The target is a formyltransferase family protein from Xenorhabdus: MAPFWLNHFEKKIVNAHSAVLPYARGMYAIEQLTATGNKDAVERAAGATLHYVDTGIDTGAIIERKKLLSLWSLETIWAVKGESYLLAFELMKDYLERSKPFNFIDTLSVEYGTDSPLFTSKTFMDKVKRQAEYCFLKMKGI

The starting design is a 74-residue minibinder: FLIPPPDDPDDPLNRPILDLIDKITDRFREALETGDESSIEDVLDLADEYEEIIQALAGDDPEEAIEELEDLLD

Here is the predicted structure of the unmutated complex.
């Protein structure tokens, strides 16, 4: 029998992602994006996304997104990650409770190849963690 | 945080899943008081653990997952 996520016709899988898709995909996405030093990219990607899972990585239909409005008021990149995860849980809770209408977004209208970096856990080494901390503080000061 | 959610908001599994999410949320809020690397990473690891329990709750044989859930919510 195929893995559950490969057989989406039987039951849908929902993922709460701690970044705004499509602007940062994969593991430790907001941290690794921050380590690149691109402030505009971080501003676009900070937040959370609730989406259906398809065969791609973070490419399924988007149920709802929410930006992290407090981004530059946070003291550390780790606080950014934590707050983004809280937003993701808020989206998941709202969905499970079905307590509000959702703003479905058609992912077919989004180009993933130029504005949609994909990060893996393999690259999230101590050097990248230290770079993310440095770049975040630099971005706040400017 | 990947889950196969219940089809119906009245499904009895919906409440335990929401309770786990609430518990994780509280742990993130605690870690955010300092916002340091180790505190946030510890809660991220806990979230991974809860994710596995939720996926097991929606699986073919949820009874062991229910026992694990009861232990975690105490």
């Amino acid at each position: 029998m195929a893995p559950f996520w490969l057989n989406h016709f039987e039951k849908k899988i929902v993922n709460a992602h701690s970044a705004v898709l499509p602007y940062a995909r994969g593991m430790y996405a907001i941290e690794q994006l921050t380590a690149t030093g691109n402030k505009d990219a971080v501003e676009r990607a900070a937040g959370a996304t609730l989406h259906y899972v398809d065969t791609g990585i973070d490419t399924g239909a988007i149920i709802e997104r929410k930006k992290l409005l407090s981004l530059w008021s946070l003291e550390t990149i780790w606080a950014v990650k934590g707050e983004s995860y809280l937003l993701a849980f808020e989206l998941m809770k709202d969905y499970l409770e079905r307590s509000k209408p959702f703003n479905f977004i058609d992912t077919l209208s989004v180009e993933y190849g130029t504005d949609s970096p994909l990060f893996t856990s393999k690259t999230f080494m101590d050097k990248v963690k230290r770079q993310a901390e440095y770049c975040f503080l630099k971005m706040k000061g400017i | 945080f990947l889950i196969p959610p219940p089809d119906d908001p009245d499904d009895p599994l919906n409440r335990p899943i929401l309770d786990l999410i609430d518990k994780i949320t509280d742990r993130f809020r605690e870690a955010l008081e300092t916002g340091d690397e180790s505190s946030i990473e510890d809660v991220l690891d806990l979230a991974d653990e809860y994710e596995e329990i939720i996926q097991a709750l929606a699986g073919d044989d949820p009874e062991e997952a229910i026992e694990e859930l009861e232990d975690l919510l105490d």

The site combines a target strand, Val14 to Ala16, with a helical face running from Trp78 to Glu97. The binder pairs its N-terminal strand with the former and lays its first two helices against the latter. Every structure and binding outcome here is computed, not measured. Each variant modifies the incumbent, the best design so far; in each contact described, the partner belongs to the target.

The first variant combines L2N, I3L and E37V. Binder Leu2 touches Ile13, Asn15 and Val53, Ile3 meets Met92 and Leu96, and Glu37 forms salt bridges with Lys129 and Arg130. By the model's reckoning, it binds far more weakly than the incumbent. Leu3 preserves its contacts, but Asn2 reaches only Asn15, and uncharged Val37 loses the bridges. Which loss matters is unclear.

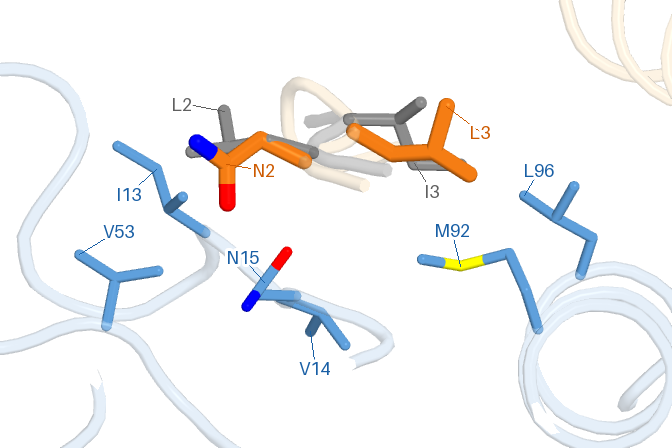
I3L and L2N near target Ile13, Asn15 and Met92, with old side chains gray, new ones orange and target residues blue. In every panel, a dashed line is a polar contact in that particular model; the text goes by what most predictions agree on, which may be fewer bonds.

Next come F1M, I3L and T25I. Binder Phe1 rests on Phe89, Ile3 pairs with Val14, and Thr25 meets Leu86. In predicted binding, this is neither gain nor loss, and the incumbent stays. Met1 adds Met92 and Ile25 adds Phe89, while the binder's loop releases Arg98. Strand pairing survives, plausibly because it depends on backbone atoms.

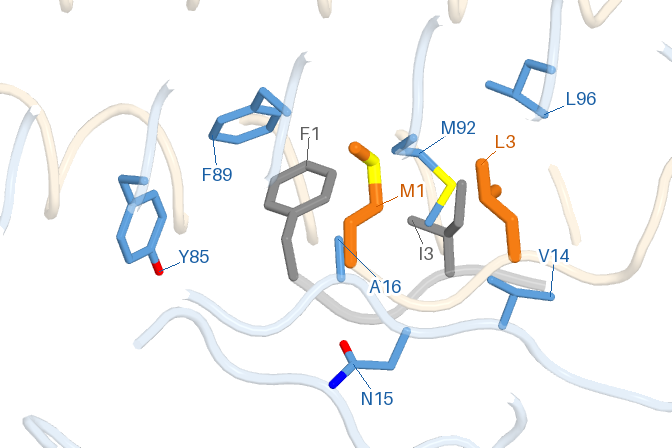
F1M and I3L beside target Val14, Phe89 and Met92.

P6I, L18E and G35Y replace binder Leu18, lying against Lys93, Leu96 and Glu97, and two loop residues whose backbones bond to Arg98 and Thr76. The prediction suggests much poorer binding. Both bonds disappear, and Glu18 sits near target Glu97, probably trading nonpolar contact for repulsion.

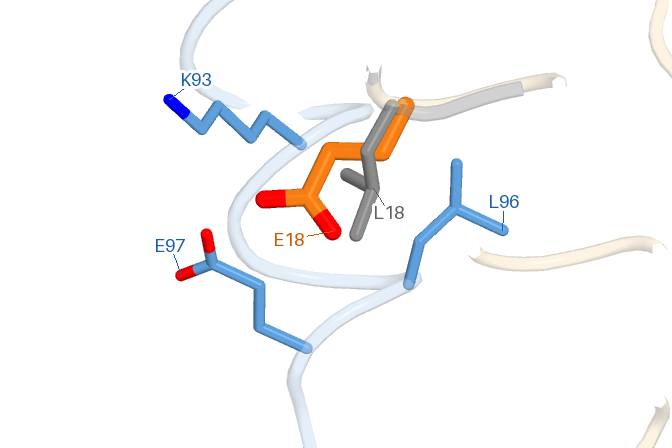
L18E near target Lys93, Leu96 and Glu97.

F1M, L2H and A47G alter the binder strand, which touches Phe89, Ile13 and Val53, and Ala47 in helix 2, which grazes Tyr85 and Phe89. In the model, they appear to improve binding, and this becomes the incumbent. The binder repositions: Met1 and His2 hold no steady contact, while Gly47's backbone and Asp48 hydrogen-bond to Tyr85. Losing a methyl group may let helix 2 settle closer, though no replacement is isolated.

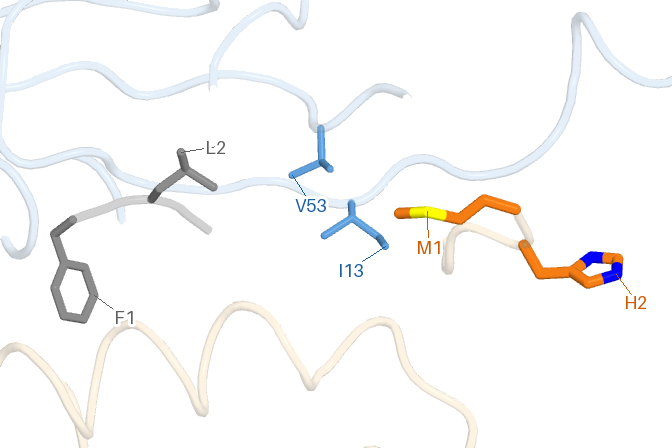
F1M and L2H near target Ile13 and Val53, with the old binder superposed on the new pose.

I21L, I40V and A58F change binder residues touching, respectively, Phe89, Met92 and Lys93; Trp78; and Ile13. These mutations severely compromise predicted affinity. The binder moves, yet all three positions keep their partners, so the contacts leave the loss unexplained.

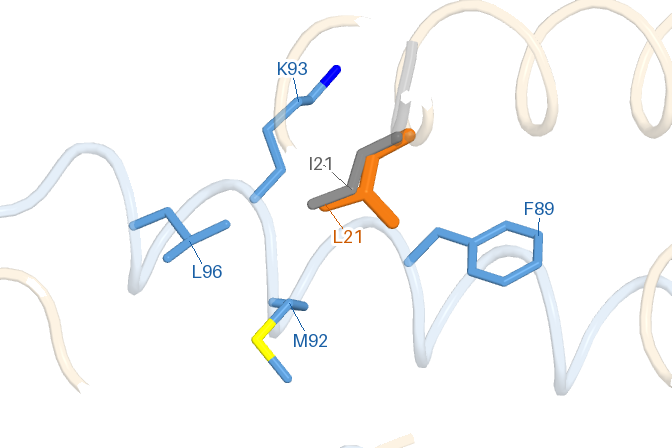
I21L against target Phe89, Met92 and Lys93.

In P5Y, I21Y and L32M, binder Pro5 skims Lys11 and Lys12, Ile21 sits on Phe89, and Leu32 covers Ala79, Gly82, Glu83 and Leu86. The model rates this variant a far weaker binder. Both tyrosines gain contacts, but Met32 loses Ala79 and Leu86, and Asp48 lets go of Tyr85. The added bulk may displace the helices.

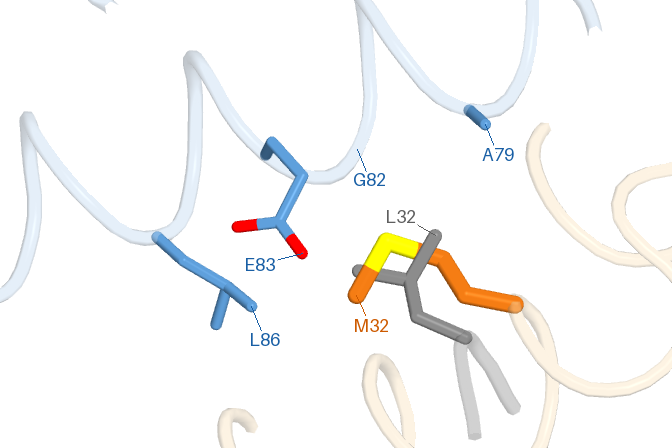
L32M beside target Ala79, Gly82, Glu83 and Leu86.

I24N, R29Q and L32M all fall in binder helix 1, where Ile24 touches Phe89, and Arg29 and Leu32 share Leu86. For predicted binding, this is a long step backward. Gln29 keeps Leu86, but Asn24 disengages and Met32 retains only Gly82, suggesting the cost is lost hydrophobic packing.

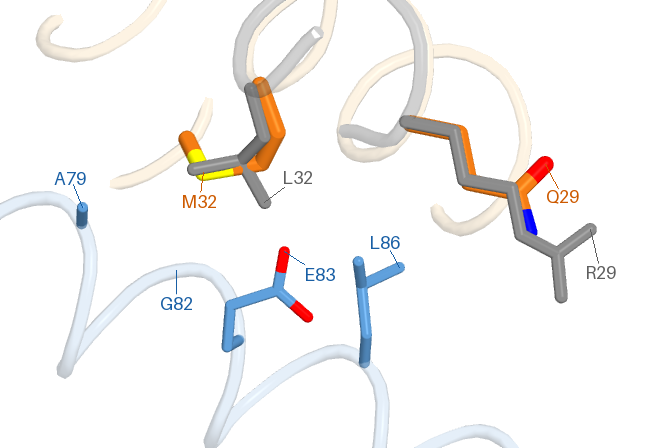
L32M and R29Q near target Gly82 and Leu86.

I21M, F28K and R29P take in binder Ile21 on Phe89, Arg29 on Leu86, and Phe28, which spans Gly82, Tyr85, Leu86 and Phe89. The calculation points to much poorer binding. No reliable arrangement emerges, so I can only infer that a charge on this nonpolar patch and a proline within the helix are unwelcome.

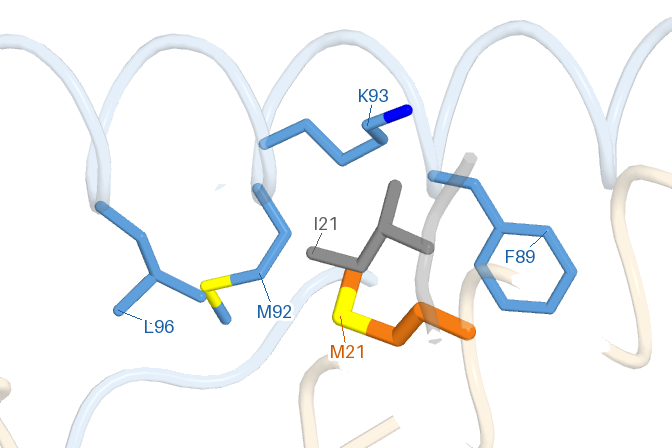
I21M with target Phe89, Met92 and Lys93.

With I24K, L44V and A58I, the binder's old contacts are Ile24 on Phe89, Leu44 on Trp78, Lys81 and Tyr85, and Ala58 on Ile13. The set appears to impair modelled binding severely. Again the binder cannot be placed with confidence. Lysine may suit Phe89 poorly, and valine may lack leucine's reach.

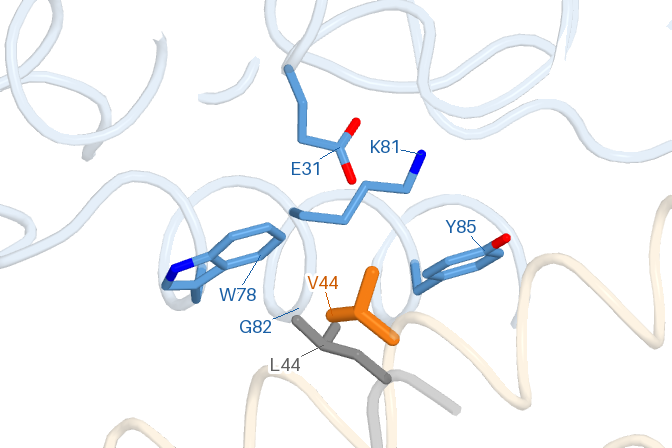
L44V with target Trp78, Lys81 and Tyr85.

L18W, I24Y and F28M replace binder Leu18, beside Leu96, and two residues flanking Phe89. They sharply reduce predicted affinity. Trp18 keeps only Leu96, Tyr24 reaches Tyr85 as well as Phe89, and Met28 loses both rings. The larger aromatics may push the binder out of register, since Asp48's bond to Tyr85 also goes.

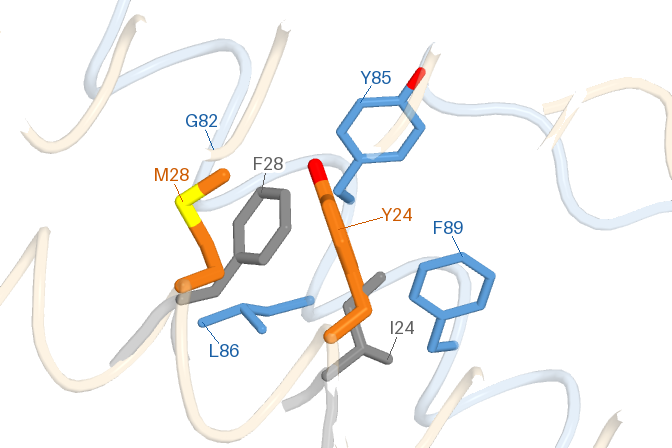
F28M and I24Y near target Tyr85, Leu86 and Phe89.

P5R, L18F and F28M revisit binder Pro5, near Lys12, Leu18, on Lys93, Leu96 and Glu97, and Phe28, on the Tyr85 patch. By the model's estimate, this variant binds about as well as the incumbent, which stays. Arg5 pairs with the Lys12 backbone, Phe18 keeps leucine's partners, and Met28 holds Gly82, Tyr85 and Leu86. Methionine is thus tolerable here, perhaps offset by better strand pairing.

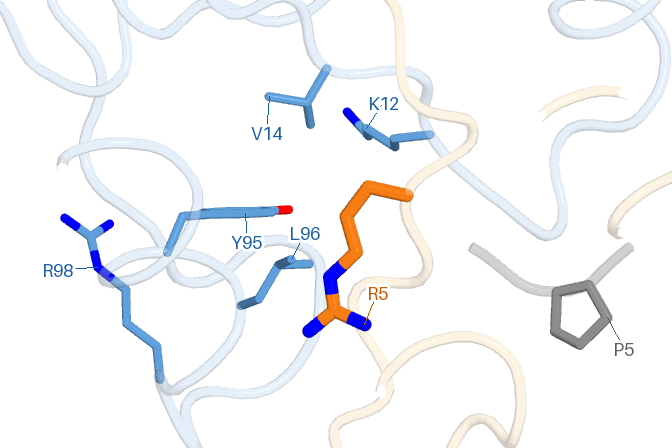
P5R near target Lys12, Tyr95 and Leu96, with the old binder superposed on the new pose.

L44Y, G47V and Q55L lie in binder helix 2, where Leu44 touches Trp78, Lys81 and Tyr85, Gly47 bonds to Tyr85, and Gln55 is free. In predicted binding, this is a step down. Tyr44 bonds to Glu31, Val47 meets Phe89 and Leu55 finds Trp5, but positions 47 and 48 lose their bonds to Tyr85. Larger side chains probably prevent that close approach.

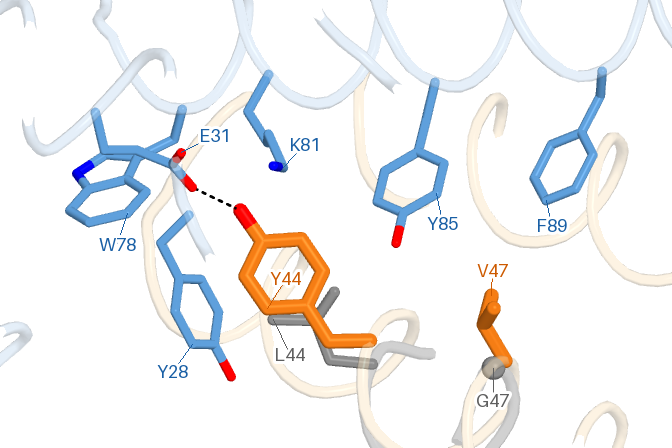
L44Y and G47V near target Glu31, Tyr85 and Phe89, with the old binder superposed on the new pose.

For P4K, N14Y and D71E, binder Pro4 brushes Lys12 and Ile13, Asn14 brushes Leu96, and Asp71 has no steady partner. The prediction suggests better binding, and all three carry forward. Tyr14 lies against Leu96 and hydrogen-bonds to its backbone, while Met1 regains strand pairing. Lys4 and Glu71 make little or no contact, so tyrosine is the likeliest contributor, though untested alone.

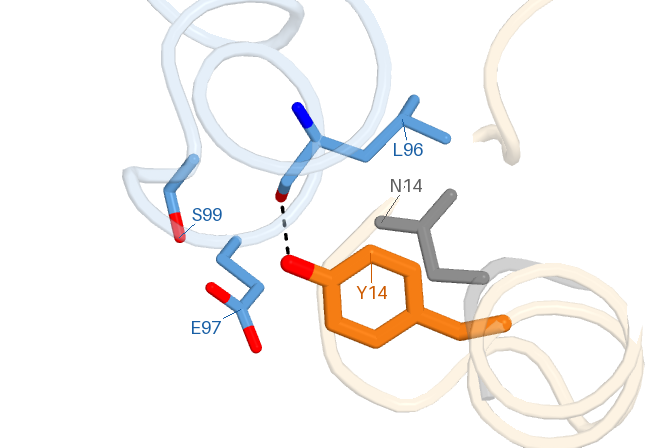
N14Y beside target Leu96, Glu97 and Ser99.

F28Y, L32M and E37N alter binder Phe28 and Leu32, both over Gly82 and Leu86, and the now unengaged Glu37. Together they appear to damage modelled binding badly. Binder Tyr28 keeps phenylalanine's partners and Asn37 bonds to Lys81, but Met32 loses Ala79. A buried hydroxyl or a poorer methionine fit could be responsible.

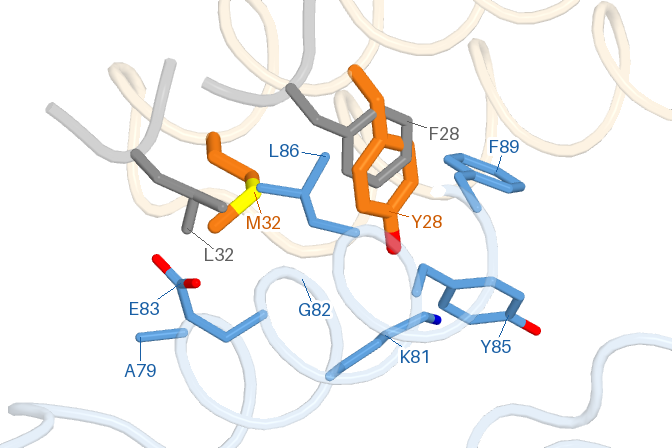
F28Y and L32M over target Ala79, Gly82, Tyr85 and Leu86.

I17L, I21N and F28Y involve binder Ile17, which grazes Leu96, and Ile21 and Phe28, both on Phe89. These replacements greatly weaken predicted affinity. Leu17 disengages, Asn21 bonds to the Phe89 backbone, and binder Tyr28 loses Gly82. That bond seemingly cannot repay the added polarity on a hydrophobic face.

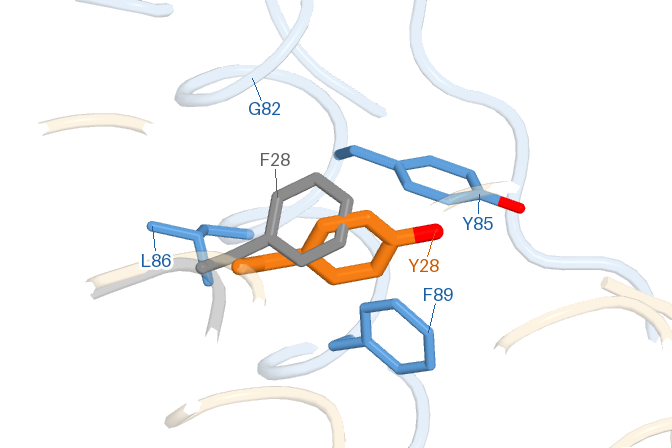
F28Y near target Gly82, Tyr85, Leu86 and Phe89.

In P6E, R29E and D74N, binder Pro6 makes a backbone bond to Lys11, Arg29 touches Leu86, and Asp74 is free. The model judges this variant a weaker binder. Glu29 still meets Leu86, but Glu6 detaches and His2 loses its bond to Asn15. Proline's rigidity may help position the loop and neighbouring strand.

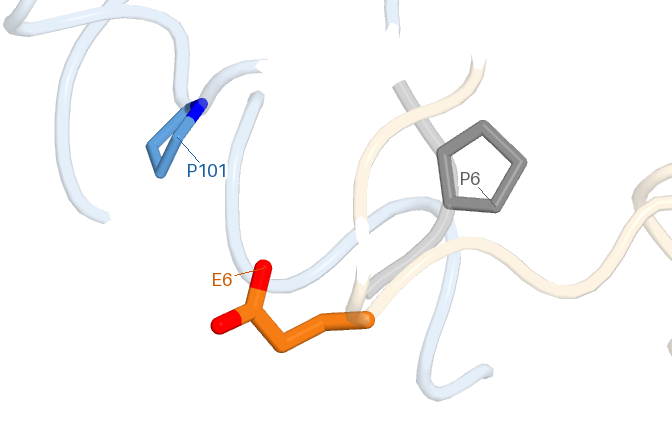
P6E near target Pro101, with the old binder superposed on the new pose.

I3L, D7I and D22I replace binder Ile3, on Val14 and Met92, Asp7, near Lys11 and Phe102, and Asp22, salt-bridged to Lys93. For predicted binding, this is a large setback. Leu3 stays paired and Ile7 finds Pro101, but Ile22 cannot complement the lysine's charge, and His2 loses Val53 and its Asn15 bond. Since I3L was tolerated earlier, the missing bridge is a reasonable suspect.

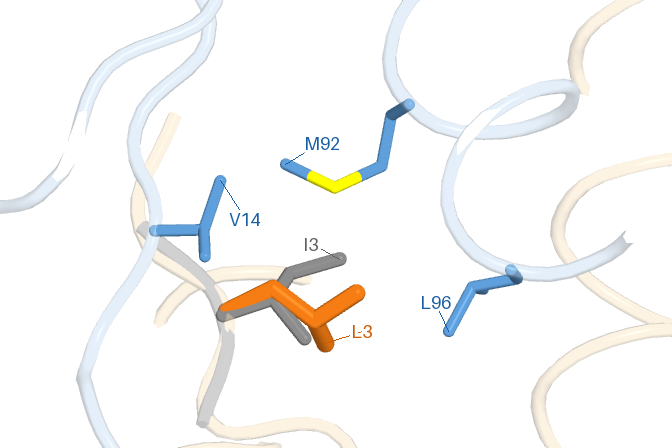
I3L beside target Val14, Met92 and Leu96.

The best design overall carries F1M, L2H, P4K, N14Y, A47G and D71E, and is predicted to bind better than the start, with a confidently modelled interface: MHIKPPDDPDDPLYRPILDLIDKITDRFREALETGDESSIEDVLDLGDEYEEIIQALAGDDPEEAIEELEELLD

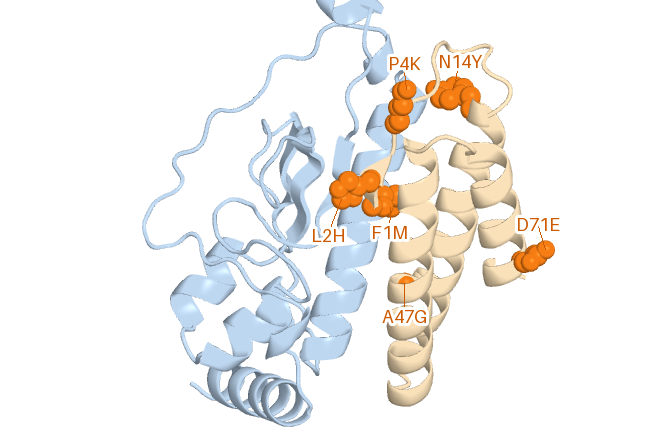
The final complex, target pale blue and binder pale orange, with side chains that differ from the start as orange spheres.

The predictions favor a binder whose first three residues pair with target Val14 to Ala16, with Met1 and Ile3 covering Met92 and His2 bonding to Asn15. Helix 1 should present nonpolar side chains: Ile21 and Ile24 on target Phe89, Phe28 and Leu32 over Gly82 and Leu86, and leucine or perhaps phenylalanine at 18. Around them, the favored design has Tyr14 on target Leu96 and Asp22 opposite Lys93. Helix 2 wants Ile40 and Leu44 on target Trp78, a small residue at 47, and Asp48 bonding to target Tyr28 and Tyr85.

The models argue against polar or charged residues on the hydrophobic face, an acid facing target Glu97, extra bulk at binder 44 and 47, and losing Pro6. Every variant altering binder Ile21, Ile24 or Leu32 fares far worse in prediction, even with conservative replacements. Because replacements always come in groups, these preferences remain inferences, but added contacts alone are a poor guide to predicted binding.